The starting design is a 79-residue minibinder that sits against a START-like domain-containing protein from Flavobacteriales, making contact mainly through its fourth helix and the beginning of its second.

Target sequence: MAKTKVHFEYPMHCQSEILYEYLASAEGLAEWFAEEVVEKGDDFYFSWNGGEPEKATMIRYKPESFVRYRWEVDEGTKNFFEMTIVIDEITNDLSLNITDFADEGDEEEVKQYWDNLIENLQIKLGAA

Starting binder sequence: DRSRSLTPEEAVEFFKEKFPSLYRKVLEAIEEAAGGSEDLEREYSRAFGRALAKASRNGPNPSKLYRAAKVFLHRLERQ

Backbone model:
């Protein structure tokens, strides 16, 4: 099936240095993105309740700015998901921009998935 | 906000309501993998429900259910 690129933007009330750690480290990702995360070089293994891990590779990054991952199932394709920290030039508001690829017809469901994940992240950052 | 395990049937119902398009894709993959066997189709459907229930151990969570379904779907498509 063809995949469509999608973009979501979320306000964040935190420092970019802290946010980046939650996006780019196994320890940070385990707070919100998955229940267990193991990092082996550029490879990240995500699992839930002891289930089979799902592998993604960090294929691009710039500290405190962005990180791009590719799921193992997308290897050999142009598909990825990317999390980018943006500071508004006028308001100085910090936001997290998500780029992902959705199966045709699933764009709203992918949005619901990210909405739920980012809500969890916002709660964790607010509690810290 | 209620943190309890769902039965397989409850987990599937929750998932179907939240992700109807992905649910239909899982059903299609189950049918393909079963190859016309009603017994295998039933067994794969039960396995799907158990996978979702496991992901719902601490209560329903849309993103956990979404990932559990994608993992299940990916494994079926690799058969």
């Amino acid at each position: 099936m063809a995949k469509t690129k999608v973009h979501f933007e979320y306000p964040m009330h935190c420092q970019s240095e802290i946010l980046y750690e939650y996006l780019a480290s196994a320890e940070g990702l385990a707070e919100w993105f998955a229940e267990e995360v193991v990092e082996k070089g550029d490879d990240f293994y995500f699992s839930w309740n002891g289930g089979e891990p799902e592998k993604a590779t960090m294929i691009r990054y710039k500290p405190e700015s962005f990180v791009r991952y590719r799921w193992e199932v997308d290897e050999g394709t142009k598909n990825f998901f990317e999390m980018t920290i943006v500071i508004d030039e006028i308001t100085n508001d910090l936001s997290l921009n998500i780029t992902d690829f959705a199966d045709e017809g699933d764009e709203e469901e992918v949005k619901q998935y990210w909405d739920n994940l980012i809500e969890n992240l916002q709660i964790k950052l607010g509690a810290a | 906000d209620r943190s309890r395990s769902l039965t397989p049937e409850e987990a599937v119902e929750f998932f179907k309501e939240k992700f109807p398009s992905l649910y239909r894709k899982v059903l299609e993959a189950i049918e393909e993998a079963a190859g016309g066997s009603e017994d295998l189709e039933r067994e794969y459907s039960r396995a799907f429900g158990r996978a979702l229930a496991k992901a719902s151990r601490n209560g329903p969570n849309p993103s956990k259910l979404y990932r559990a379904a994608k993992v299940f779907l990916h494994r079926l498509e690799r058969q």

On binder helix 4, Ser63 lies against target Tyr113, Asn116 and Leu117, while Lys64, Tyr66 and Arg67 cover an aromatic patch that includes target Trp48 and Tyr113. Binder Lys64, Arg67 and Arg75 also form salt bridges with target glutamates. On helix 2, Ser21, Leu22 and Lys25 meet an acidic stretch of the target comprising Asp103, Asp106 and Glu109.

All structures and effects described here are computational predictions, with no experimental test behind them. Each mutant is made from, and compared with, the best design so far, called the parent; edits always refer to binder residues.

## Mutant 1

Phe19Trp + Lys25Ile + Arg67Met + Arg75Asn scores far below the parent. The edits remove basic side chains that pair with target acids: Lys25 with Asp103 and Asp106, Arg67 with Glu54, and Arg75 with Glu52. Lost charge complementarity is a plausible cause, although the mutant cannot be placed reliably on the target and no edit is isolated.

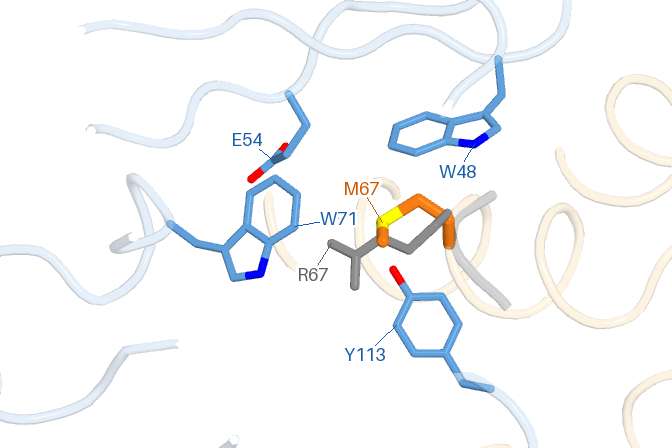
Arg67Met near target Trp48, Glu54, Trp71 and Tyr113, with the old side chain in gray, the new one in orange and target residues in blue. Here and below, any dashes link polar atoms that lie close in one sampled model; the text counts only contacts that most of the models share.

## Mutant 2

The predicted effect of Ser21His + Leu22Asn + Asn61Leu + Arg67Trp is strongly negative. In the parent, Ser21 hydrogen-bonds to target Asp106, and Arg67 lies along the aromatic patch while reaching target Glu54. A rigid, uncharged tryptophan may suit that site poorly, but the mutant's binding mode is too uncertain to assign blame.

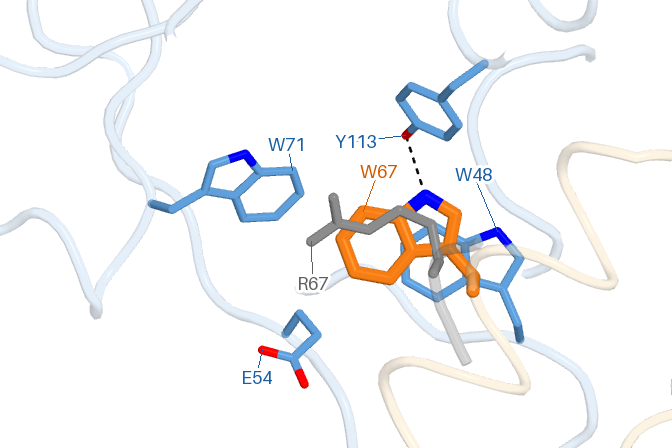
Arg67Trp among target Trp48, Glu54, Trp71 and Tyr113.

## Mutant 3

Ser63Phe is predicted to diminish binding greatly. The parent's small serine nestles against target Tyr113, Asn116 and Leu117 and hydrogen-bonds to Asn116. No dependable complex emerges with phenylalanine, which suggests that there is too little room for a ring where these helices meet.

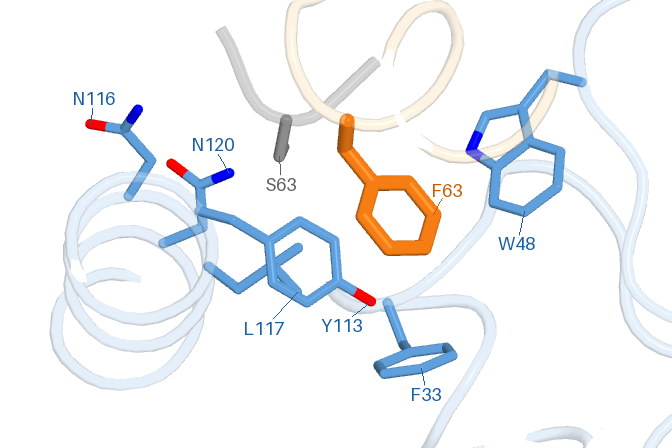
Ser63Phe with surrounding target residues, including Tyr113, Asn116 and Leu117.

## Mutant 4

Phe19Ser + Ser21Asn + Asn61Leu + Ser63Asn is heavily disfavored by the calculation. The binder gives up the Phe19 ring that rests on target Glu109 and again enlarges position 63. Either change could be costly, but without a trustworthy model of the complex they cannot be distinguished from the other edits.

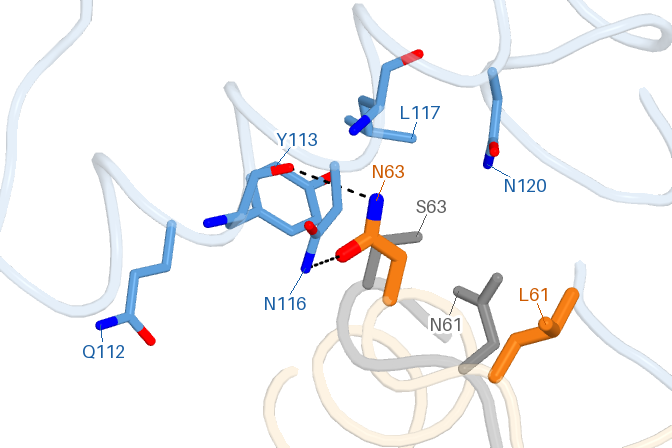
Ser63Asn and Asn61Leu beside target Tyr113, Asn116, Leu117 and Asn120.

## Mutant 5

Ser21Arg scores above the parent and is carried forward. Where serine offers target Asp106 a hydrogen bond, arginine forms a salt bridge. It also hydrogen-bonds to the backbone of target Gly105 and lies against Gly105 and Glu109, keeping its own backbone bond to Glu109. A long, positively charged side chain thus appears well matched to this acidic loop.

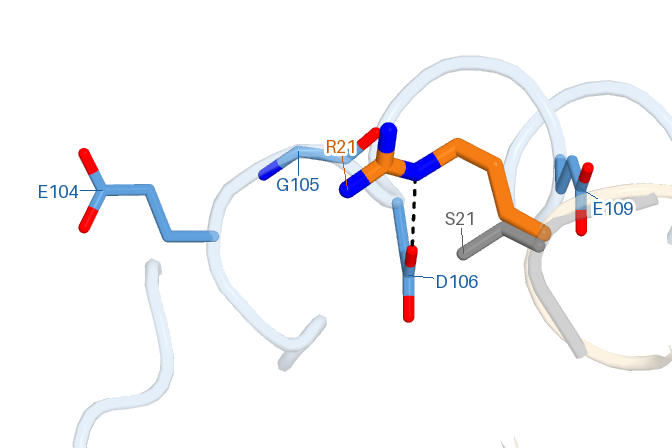
Ser21Arg facing target Glu104, Gly105, Asp106 and Glu109.

## Mutant 6

Lys18Leu + Phe19Asp + Arg21Glu + Arg75Tyr has a large negative predicted effect. Acids replace the residues that touch target Asp106 and Glu109, and tyrosine cannot maintain the salt bridge from Arg75 to target Glu52. The new contacts are undetermined, but repulsion from an already acidic surface is a likely contributor.

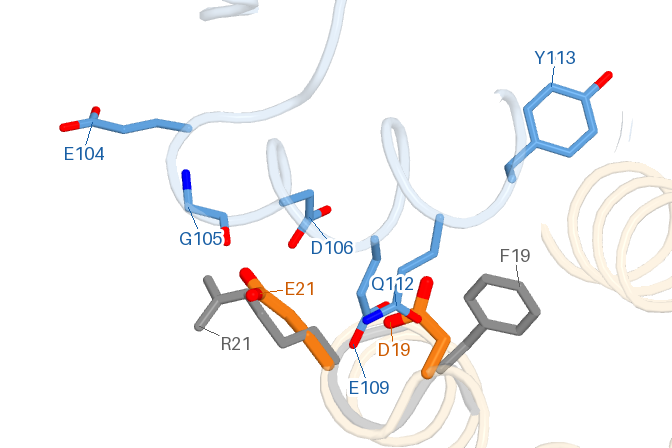
Arg21Glu and Phe19Asp, superimposed on the parent's pose, near target Gly105, Asp106, Glu109 and Gln112.

## Mutant 7

The calculation strongly disfavors Phe19Trp + Leu22Glu + Asn58Ser. In the parent, Phe19 and the backbone of Leu22 both engage target Glu109, whereas Asn58 has no lasting contact. The mutant has no well-defined placement; an added acid or a larger ring beside Glu109 might disturb this part of the interface.

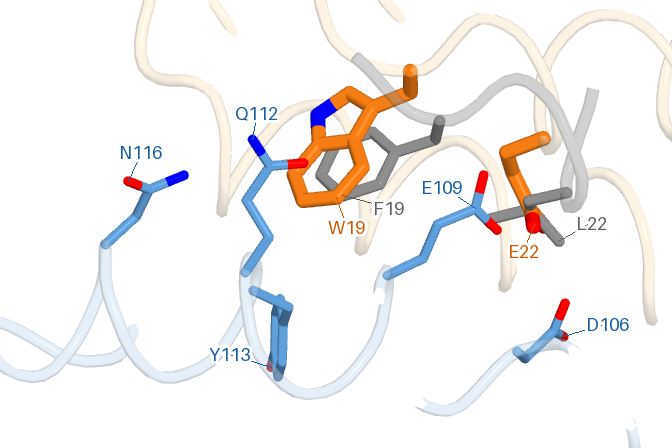
Phe19Trp and Leu22Glu near target Asp106, Glu109, Gln112 and Tyr113.

## Mutant 8

Asn61Asp + Ser63Ala + Lys64Arg + His74Asn is predicted to boost binding and becomes the parent. Asp61 turns a glancing contact with target Asn120 into a hydrogen bond. Ala63 loses the serine's side-chain bond to target Asn116 but retains its packing, so the hydroxyl seems dispensable. Arg64 and Asn74 keep their predecessors' partners, while Arg67 loses its salt bridge to target Glu54. The new bond may help, but the gain belongs to the combination.

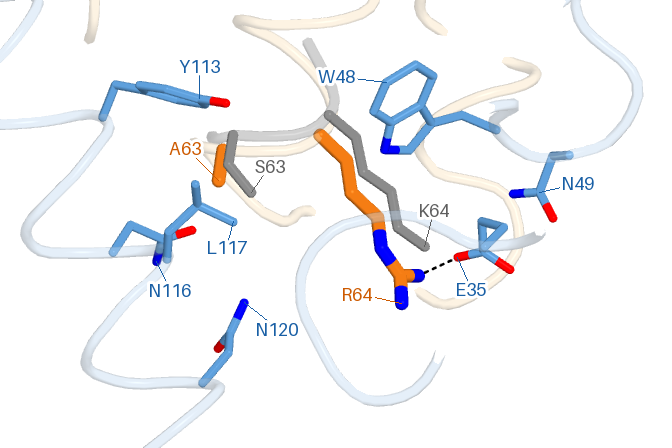
Ser63Ala and Lys64Arg with target Glu35, Trp48, Tyr113, Asn116 and Leu117.

## Mutant 9

For Lys16Arg + Lys54Gly + Arg67Gln the predicted effect is positive, and all three edits are kept. Gln67 preserves the contact with target Trp48 and the hydrogen bond to Tyr113, but no longer reaches Trp71. Gly54 only grazes target Asn49, losing a backbone hydrogen bond, and position 16 remains outside the interface.

Nearby, binder Val71 gains contact with Trp48, and Arg64 exchanges its salt bridge to target Glu35 for a bond to the backbone of Phe33. The shorter glutamine may let helix 4 settle differently, although its contribution is not isolated.

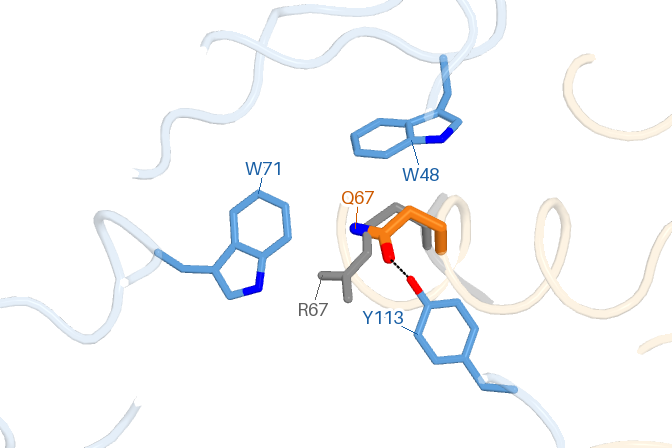
Arg67Gln beside target Trp48, Trp71 and Tyr113.

## Mutant 10

Lys25Arg + Pro62Trp + Gln67Met + Arg75Asn scores far below the parent. Arg25 retains the salt bridges of lysine, and Trp62 still touches target Asn116. Met67, however, rests on target Tyr113 without hydrogen-bonding to it, and Asn75 loses both the salt bridge to target Glu54 and the bonds to the backbone of Glu52 and Pro53. These polar losses could explain the decline, as could removing a proline suited to the start of a helix.

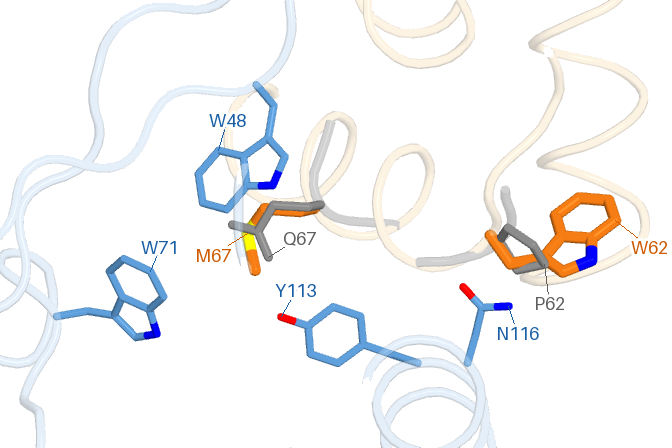
Gln67Met and Pro62Trp with target Trp48, Trp71, Tyr113 and Asn116.

## Mutant 11

Val71Asn is favored by the calculation, giving a new parent. Valine touches target Trp48 and Glu54, whereas asparagine touches only Glu54, and binder Lys70 now approaches the similarly charged target Lys3. These contacts do not explain the gain. A polar amide may simply be a better neighbor for the glutamate.

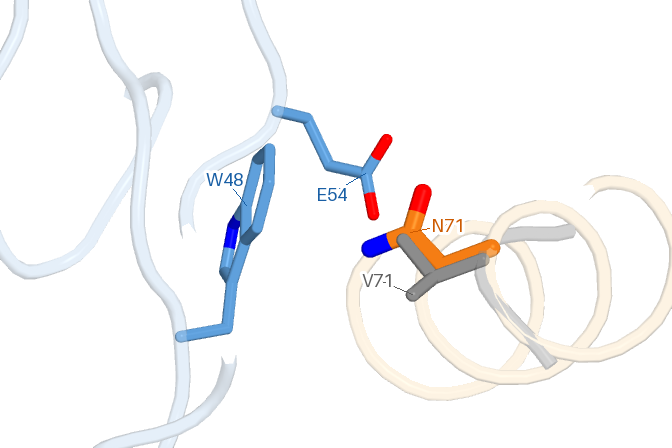
Val71Asn next to target Trp48 and Glu54.

## Mutant 12

Ala63Ser + Arg64Lys + Asn71Val, which restores three starting residues, is predicted to diminish binding. Ser63 adds hydrogen bonds to target Asn116 and the backbone of Tyr113 and Leu117, Lys64 stays on target Trp48, and Val71 regains that ring. Extra contacts therefore need not mean a better prediction. Given the preceding mutant, the return of valine probably accounts for some of the loss.

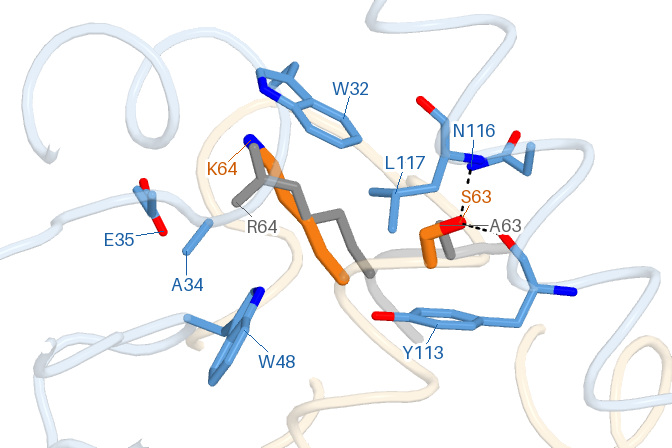
Ala63Ser and Arg64Lys near target Glu35, Trp48, Tyr113, Asn116 and Leu117.

## Mutant 13

Lys18Asn scores about level with the parent and is not adopted. Lysine only brushes target Gln112, while asparagine hydrogen-bonds to it. At the edge of an interface, such a bond may do little more than replace one with water.

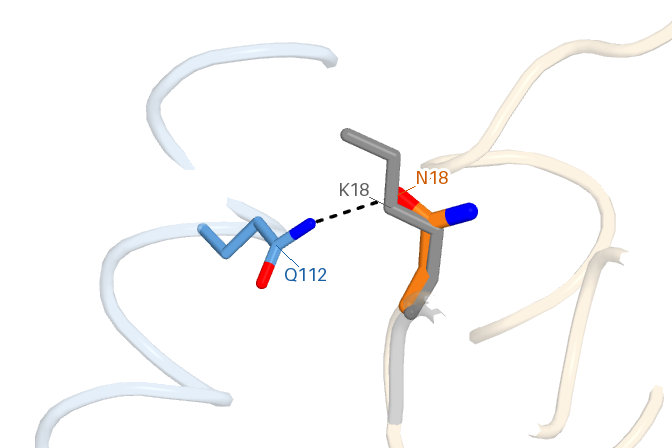
Lys18Asn opposite target Gln112.

## Mutant 14

The predicted effect of Arg21Ser + Gly54Lys + Gln67Arg is negative. Lys54 recovers its backbone bond to target Asn49 and Arg67 again reaches target Trp71, but Ser21 gives up the salt bridge to Asp106 and the contacts with Gly105. Because Ser21Arg is favorable alone, its reversal is a likely contributor. Binder Arg57 also loses its salt bridge to target Glu35.

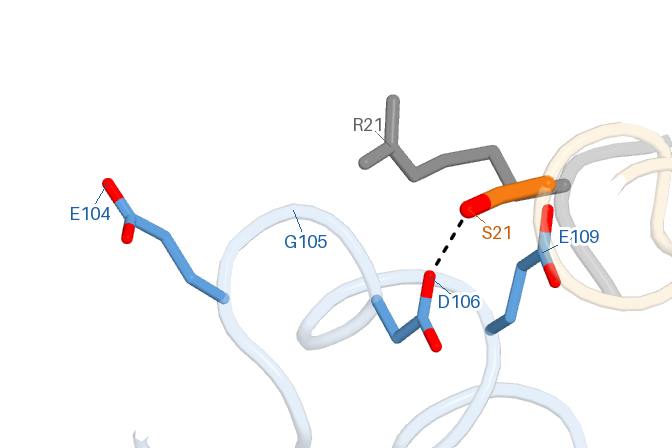
Arg21Ser facing target Glu104, Gly105, Asp106 and Glu109.

## Mutant 15

Gly54Ser + Arg57Lys + Gln67Arg + Asn71Val scores below the parent. Ser54, like glycine, scarcely meets target Asn49, and Lys57 lacks the arginine's bonds to target Glu35 and Asn49. Arg67 adds contact with target Trp71 and Val71 stays against Glu54, but binder Arg75 loses its salt bridge to that glutamate. The result is consistent with a preference for amides at positions 67 and 71, without isolating either.

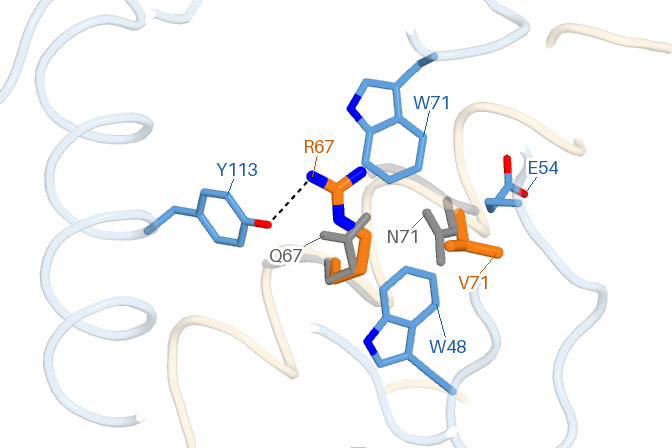
Gln67Arg and Asn71Val with target Trp48, Glu54, Trp71 and Tyr113.

## Mutant 16

Arg57Lys alone leaves predicted binding essentially unchanged, and the parent is retained. Here lysine keeps both the salt bridge to target Glu35 and the hydrogen bond to Asn49. Either basic residue appears adequate, so this edit by itself is unlikely to explain the previous decline.

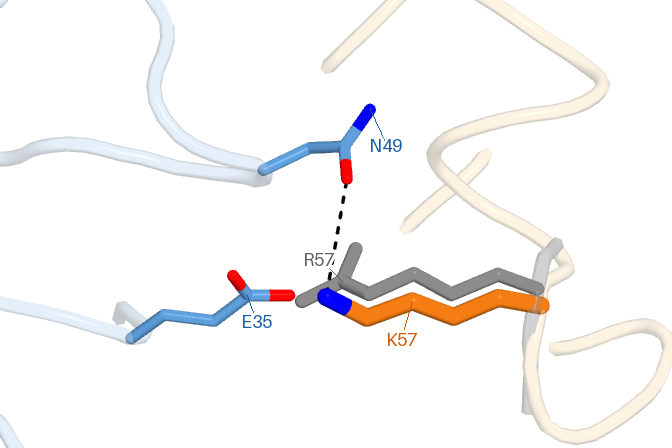
Arg57Lys beside target Glu35 and Asn49.

## The final design and the target's preferences

The best design is mutant 11, which scores far above the start and has a confidently predicted interface. It carries Lys16Arg + Ser21Arg + Lys54Gly + Asn61Asp + Ser63Ala + Lys64Arg + Arg67Gln + Val71Asn + His74Asn, of which only Ser21Arg and Val71Asn are assessed individually.

Final binder sequence: DRSRSLTPEEAVEFFREKFPRLYRKVLEAIEEAAGGSEDLEREYSRAFGRALAGASRNGPDPARLYQAAKNFLNRLERQ

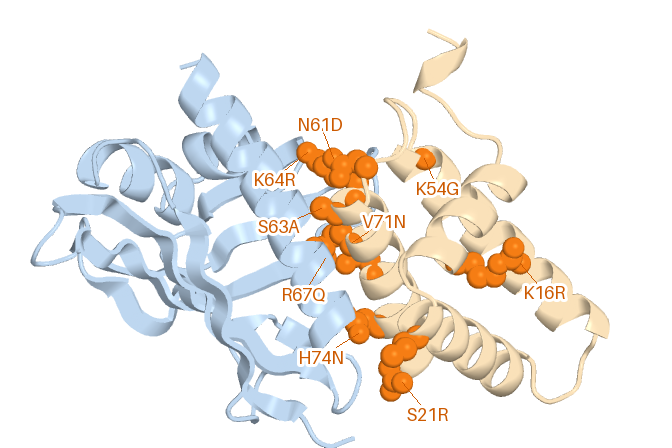
The final complex, with the target in pale blue, the binder in pale orange and side chains that differ from the start as orange spheres.

The predictions favor a binder that presents positive charge to the target's acidic patches. Binder Arg21 and Lys25 serve the region of target Asp103 and Asp106, arginine or lysine at position 57 meets Glu35, and Arg75 reaches Glu52 and Glu54. Binder Phe19 and the backbone of residues 21 and 22 hold target Glu109.

Along helix 4, the predictions favor a small residue at position 63, alanine in the best design, against target Tyr113, Asn116 and Leu117. Binder Arg64 and Tyr66 cover target Trp48 and Tyr113, respectively, and Asp61 in the preceding loop bonds to Asn120. Neutral amides suit the middle of the helix: Asn71 beside target Glu54 and, on less direct evidence, Gln67 bonded to Tyr113.

The clearest thing to avoid is a bulky ring at position 63. The combined edits also argue against acids at positions 19, 21 and 22, methionine or tryptophan at 67, and loss of the arginine at 75.